The starting design was a nanobody that lay across a helical face and a neighbouring strand of YoeB, a putative mRNA interferase from Bacteroidota.

Target sequence: MGKYSVELVGTSKEDLQKIHKSGNKAIIKKIEALFLELSEHPQTGTGKPERLKNLPDMWSRRLDKKNRLLYTISEDLVVVYVVSLQGHYDDK

Starting nanobody: QVQLQESGGGLVQAGGSLRLSCAAAGRSLSNYSMGWFRQAPGKEREFVGTMWSVGDFTYYADSVKGRFIISRDNAKNTVYLQMNSLKPEDTAVYYCAAELITFDPDVDEYYWGQGTQVTVSS

Computed backbone of the complex, before any changes:
Amino acid sequence: MGKYSVELVGTSKEDLQKIHKSGNKAIIKKIEALFLELSEHPQTGTGKPERLKNLPDMWSRRLDKKNRLLYTISEDLVVVYVVSLQGHYDDK
Amino acid sequence: QVQLQESGGGLVQAGGSLRLSCAAAGRSLSNYSMGWFRQAPGKEREFVGTMWSVGDFTYYADSVKGRFIISRDNAKNTVYLQMNSLKPEDTAVYYCAAELITFDPDVDEYYWGQGTQVTVSS
Repeated sequence: MGKYSVELVGTSKEDLQKIHKSGNKAIIKKIEALFLELSEHPQTGTGKPERLKNLPDMWSRRLDKKNRLLYTISEDLVVVYVVSLQGHYDDK
Repeated sequence: QVQLQESGGGLVQAGGSLRLSCAAAGRSLSNYSMGWFRQAPGKEREFVGTMWSVGDFTYYADSVKGRFIISRDNAKNTVYLQMNSLKPEDTAVYYCAAELITFDPDVDEYYWGQGTQVTVSS
């Protein structure tokens, strides 16, 4: 529906498979809603979108206290690349 | 409101293939999480697989993984279930379902189709 296609890259596909297998419907619903939002306006919206200073061109959205979604935006290709969906930052 | 109608069921030999369709009327499926379920006689309805509207993400039950493929055609407002290498154990009524994609926890919107029978003979 939105302007941007959304593509799963890096670990994100495996991450999403694990999350769906866990059966946590609340976070699954949040992630799917966020994908729709990213396809429409990737720089604004839910989960405090912000660019990471230590990972150039990387954006972050908060899913909850422990979980973040990391992505990049290609304006040239009109694509959002979802890179990671785990709480790797909180685990370390 | 969303109205869902499954079609494409029938009788097929083991090892064969069928493609089920789920056509939607009323609203675009782009805002809905789509899933396939099935129910064999005397058993509880079981999850078959899902396809997200954005990101081409799919997830399948272990029993069908590698044999069933979900796809969608947004222009036709239709979701498909391609079933390959069918087994007698796949015999069931197949249902499609649509769940509204929303951040709002107070909104809970589900729609179910009427079902289509798939019978796999040995």

Numbering runs sequentially along each chain. All structures and outcomes here were computed, not measured.

CDR2 supplied most of the contacts, with Trp52, Val54 and Phe57 covering a largely hydrophobic target surface that included Val6, Leu8, Leu16, Phe35 and Leu36. The binder's Ser33 and Trp52 hydrogen-bonded to target Glu32, while in CDR3, Glu99 formed a salt bridge with target Lys29. This design was the first reference, against which substitutions were judged.

The first step combined Y32R in CDR1 with S53T in CDR2, and our model estimated that binding fell sharply. The binder's Tyr32 had made no steady contact, and Ser53 only grazed target Glu32. The variant had no reliable pose, and those sparse contacts do not explain why.

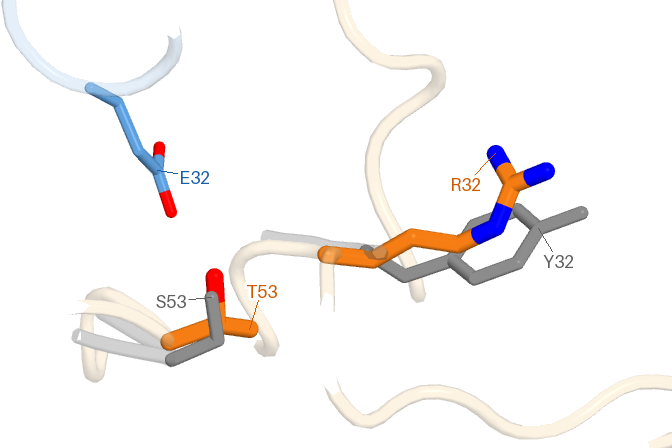
Y32R and S53T overlaid on the earlier pose near target Glu32, with old side chains gray, new ones orange and target residues blue. These views use one predicted model apiece and draw its polar contacts as dashes; only those that persist from model to model count as bonds in the text.

Next came F57G and T58N in CDR2, which I would expect to weaken binding greatly. Phe57 had packed against target Leu8, Leu16, Gln17 and His20, and Thr58 had made a backbone hydrogen bond to Gln17. No convincing pose remained. Losing the ring is the likelier cause, though the two were not separated.

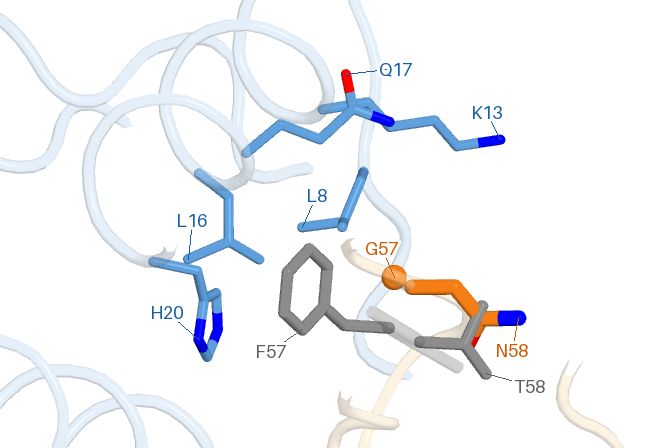
F57G and T58N with target Leu8, Lys13, Leu16, Gln17 and His20.

The binder bearing G55E was predicted to fall far short of the reference. Gly55, in CDR2, had lightly touched target Val6, Leu8 and Phe35, and the model could not place the variant confidently. A carboxylate would probably pay heavily for shedding water against that nonpolar patch.

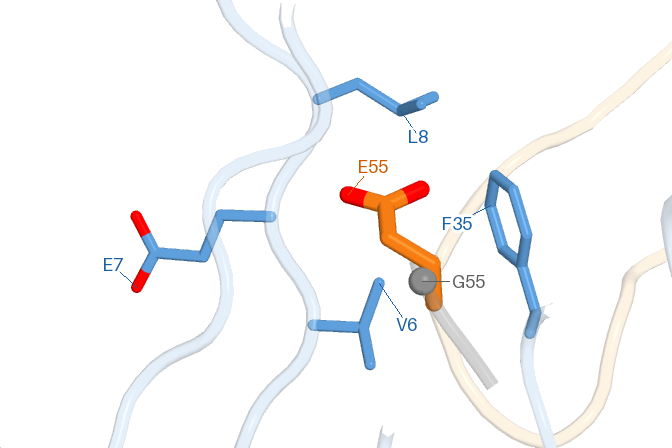
G55E with target Val6, Glu7, Leu8 and Phe35.

After Y32R and Y59R, the binder was expected to bind much more loosely, and its pose was uncertain. In CDR2, Tyr59 had rested on target His20 and Lys21, where arginine could meet repulsion. However, Y32R was also present in the first step, so either substitution could be responsible.

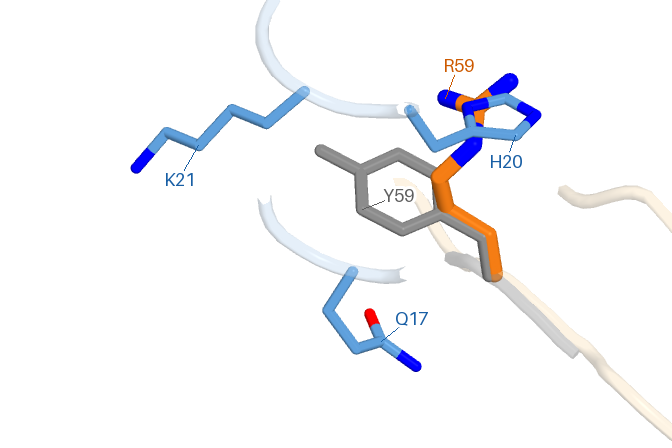
Y59R overlaid on the earlier pose, with target Gln17, His20 and Lys21.

For F103A in CDR3, our model estimated stronger binding, and this became the reference. Phe103 had packed on target Ala33, Leu34, Glu37 and Thr46, whereas alanine met Lys30. The binder's Trp52 also lost its hydrogen bond to target Glu32. The contacts do not explain the gain, though a smaller residue may have let the loop settle more comfortably.

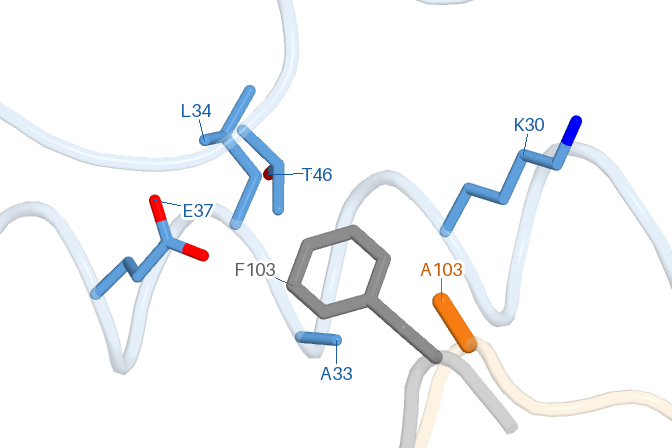
F103A with target Lys30, Ala33, Leu34, Glu37 and Thr46.

The next step was W52S, and my expectation from the model is much weaker binding. The indole had covered target Leu16, Ile31, Glu32 and Phe35, and no dependable pose emerged without it. In this background, apparently nothing compensated for the lost packing.

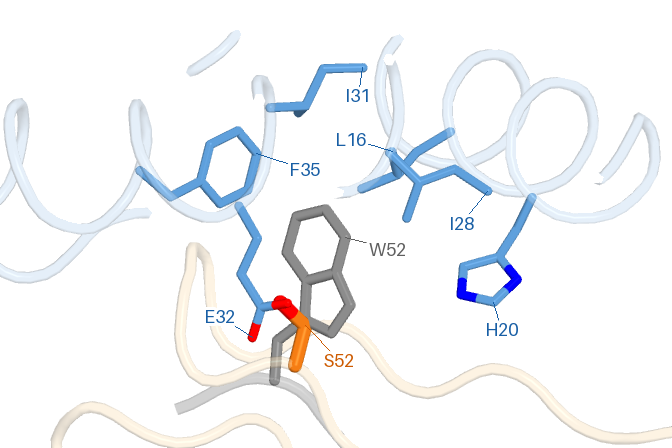
W52S overlaid on the earlier pose, with target Leu16, His20, Ile28, Ile31, Glu32 and Phe35.

A binder carrying V54I, T58N and D104E underperformed the reference in the prediction. Ile54 kept valine's contacts with target Val6, Phe35 and Leu36 and added Met1, while Asn58 preserved the backbone bond to target Gln17. In CDR3, Glu104 lost aspartate's light touch on target Lys29, and Ala103 left target Lys30. The cost may therefore have lain in CDR3, although no substitution was isolated.

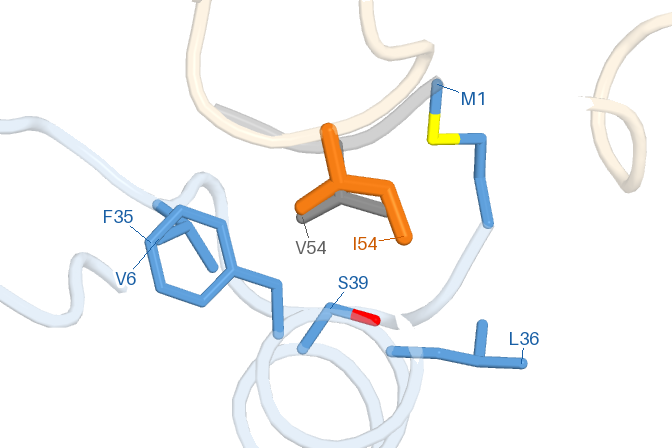
V54I with target Met1, Val6, Phe35, Leu36 and Ser39.

With S33A and W52S together, predicted binding was far looser. This removed the binder's Ser33 hydrogen bond to target Glu32 along with the tryptophan packing, and no credible pose was found. W52S had done as much alone, so the alanine's share is unclear.

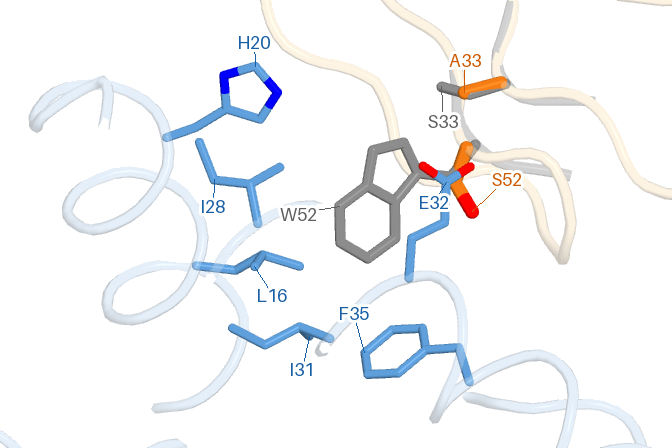
W52S and S33A overlaid on the earlier pose, with target Leu16, His20, Ile28, Ile31, Glu32 and Phe35.

Our model estimated that D108N and Y110V in CDR3 boosted binding, and both were carried forward. Asp108 had made no steady contact, Tyr110 had only brushed target Lys25, and neither replacement engaged the target consistently. Any benefit was presumably indirect, perhaps through loop shape.

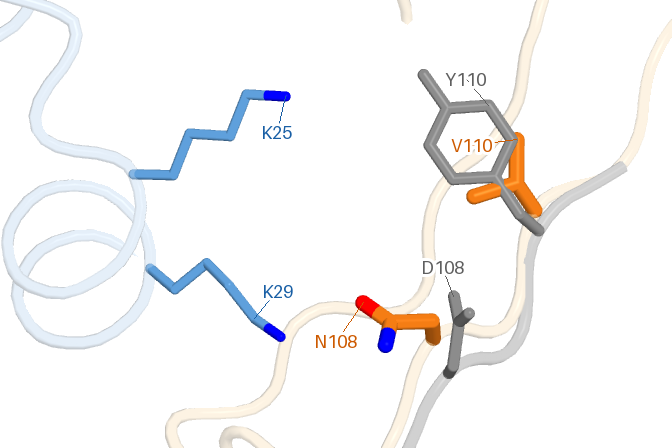
Y110V and D108N with target Lys25 and Lys29.

G55K and F57L came next, and I would predict a large loss of binding. Lysine put a long, charged chain beside target Val6, Leu8 and Phe35, while leucine replaced the ring spanning target Leu8, Leu16, Gln17 and His20. Either might account for the lack of a trustworthy pose.

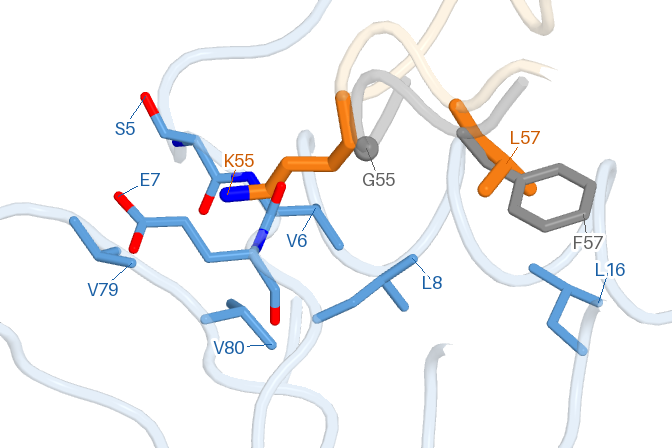
F57L and G55K overlaid on the earlier pose, with target Ser5, Val6, Glu7, Leu8, Leu16, Val79 and Val80.

The binder bearing N31R, W52S and G55T was predicted to outperform the reference, and replaced it. In CDR1, Asn31 had barely reached target Leu36, but arginine packed against it and formed a salt bridge with Glu40. Thr55 packed on target Val6, Leu8 and Phe35, which glycine had only skimmed. Ser52 gave up the indole's packing but hydrogen-bonded to target Glu32, as did the Ser53 backbone, while Ser33 lost its bond. The binder's Phe57 also gained target Lys13. The new anchors plausibly made serine affordable at position 52, though the CDR3 background had changed too, and no single substitution can take the credit.

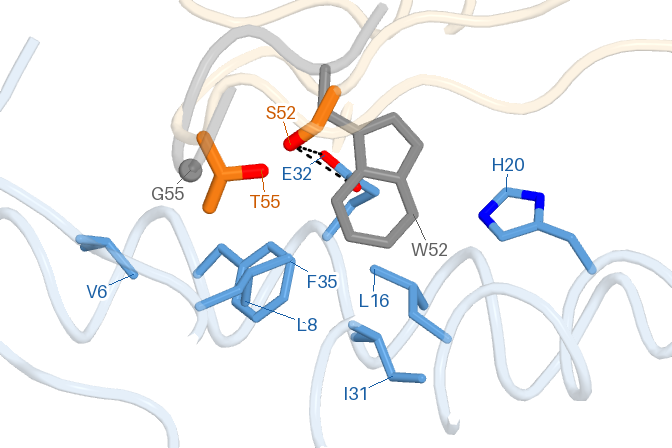
W52S and G55T with target Val6, Leu8, Leu16, His20, Ile31, Glu32 and Phe35.

After T58L, Y59W and I101V, the binder was expected to hold more loosely. Leu58 lost the backbone bond to target Gln17. Trp59 added Gln17 to tyrosine's contacts with target His20 and Lys21, and Val101 retained isoleucine's partners, target Glu32, Ala33 and Leu36. The binder's Ser33 regained its bond to Glu32. A shift at position 58 or thinner packing at 101 could have outweighed those additions.

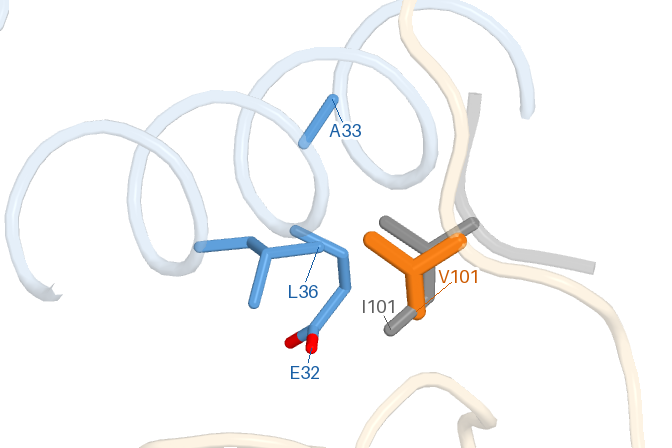
I101V with target Glu32, Ala33 and Leu36.

For S33R and D56G, our model estimated a gain in binding, giving a new reference. Arg33 packed against target Glu32, which serine by then scarcely touched, and position 56 made no steady contact before or after. The binder's Ser53 gained another hydrogen bond to Glu32, while Thr58 lost its bond to target Gln17. A more positive binder surface may suit that glutamate, although no salt bridge to it appeared.

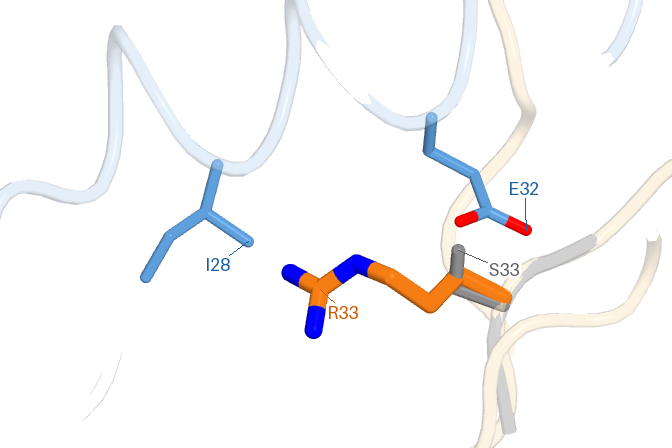
S33R with target Ile28 and Glu32.

The following step was T55E, which I would expect to weaken binding severely. Threonine's packing on target Val6, Leu8 and Phe35 gave way to an uncertain pose. Together with G55E and G55K, this suggests that the patch accepts a compact, neutral residue but not a long, charged one.

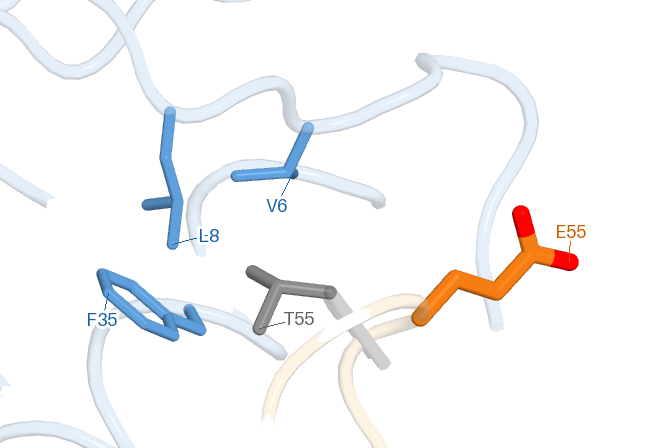
T55E with target Val6, Leu8 and Phe35.

The binder carrying I101P and N108I was predicted to perform far below the reference, with no settled pose. Ile101 had packed on target Glu32, Ala33 and Leu36, and Asn108 had by now acquired a hydrogen bond to target Lys29. Proline may have distorted CDR3, and isoleucine's side chain cannot hydrogen-bond, but their effects were not separated.

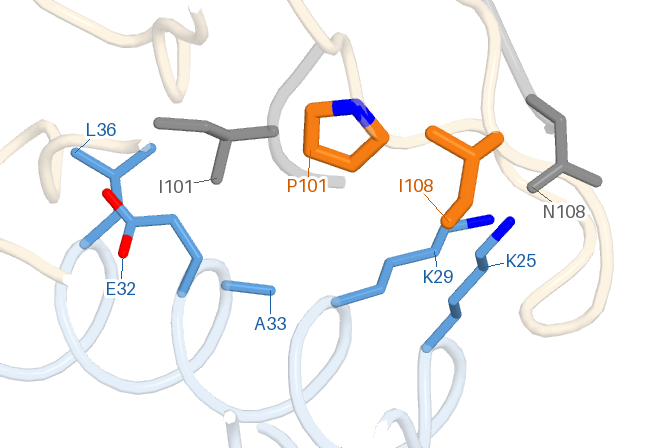
I101P and N108I overlaid on the earlier pose, with target Lys25, Lys29, Glu32, Ala33 and Leu36.

After P105E and N108D in CDR3, predicted binding was about as before, and the reference stayed. Glu105, like proline, only grazed target Lys29. Asp108 traded asparagine's hydrogen bond to that lysine for a glancing contact, and the binder's Asp104 lost its backbone bond to it. Either those bonds mattered little or the added negative charge offset their loss.

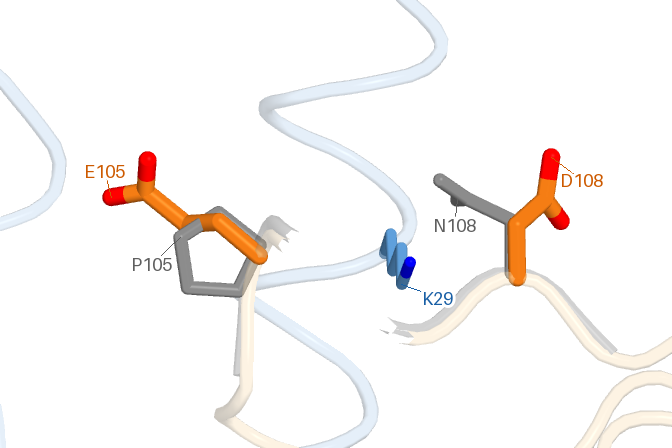
N108D and P105E with target Lys29.

The best design overall carried N31R, S33R, W52S, G55T, D56G, F103A, D108N and Y110V. It had a confidently modelled interface and was predicted to bind far better than the start.

Final nanobody: QVQLQESGGGLVQAGGSLRLSCAAAGRSLSRYRMGWFRQAPGKEREFVGTMSSVTGFTYYADSVKGRFIISRDNAKNTVYLQMNSLKPEDTAVYYCAAELITADPDVNEVYWGQGTQVTVSS

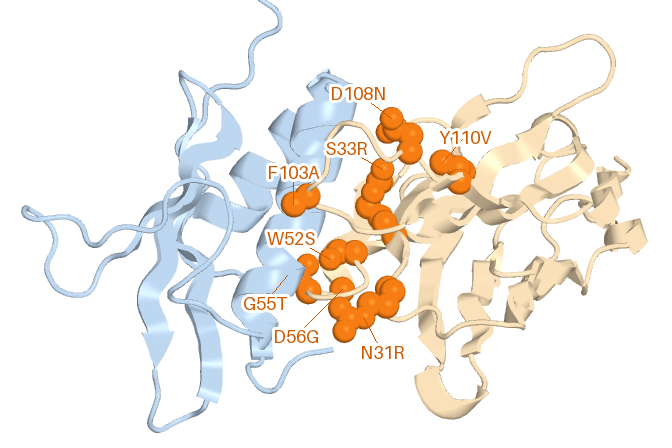
The final complex, with the target pale blue, the binder pale orange and side chains that differ from the start as orange spheres.

For this target, the predictions favor a CDR2 that covers the hydrophobic surface. That means compact Val54 and Thr55 against target Val6, Leu8 and Phe35, aromatic Phe57 between target Leu8 and the helix bearing Leu16 and His20, and Tyr59 over target His20 and Lys21. Target Glu32 is well served by hydrogen bonds from the binder's Ser52 and Ser53, with Arg33 alongside, and target Glu40 by a salt bridge from Arg31. In CDR3, they favor aliphatic Ile101 against target Ala33 and Leu36, a small residue at 103, and polar groups toward target Lys29, although extra acidic residues there brought no gain.

The predictions argue against a long, charged residue at binder position 55, and against removing Trp52 without adding support nearby. Shrinking Phe57, or introducing Arg32 or Pro101, also looks risky, though each was tried only alongside another substitution.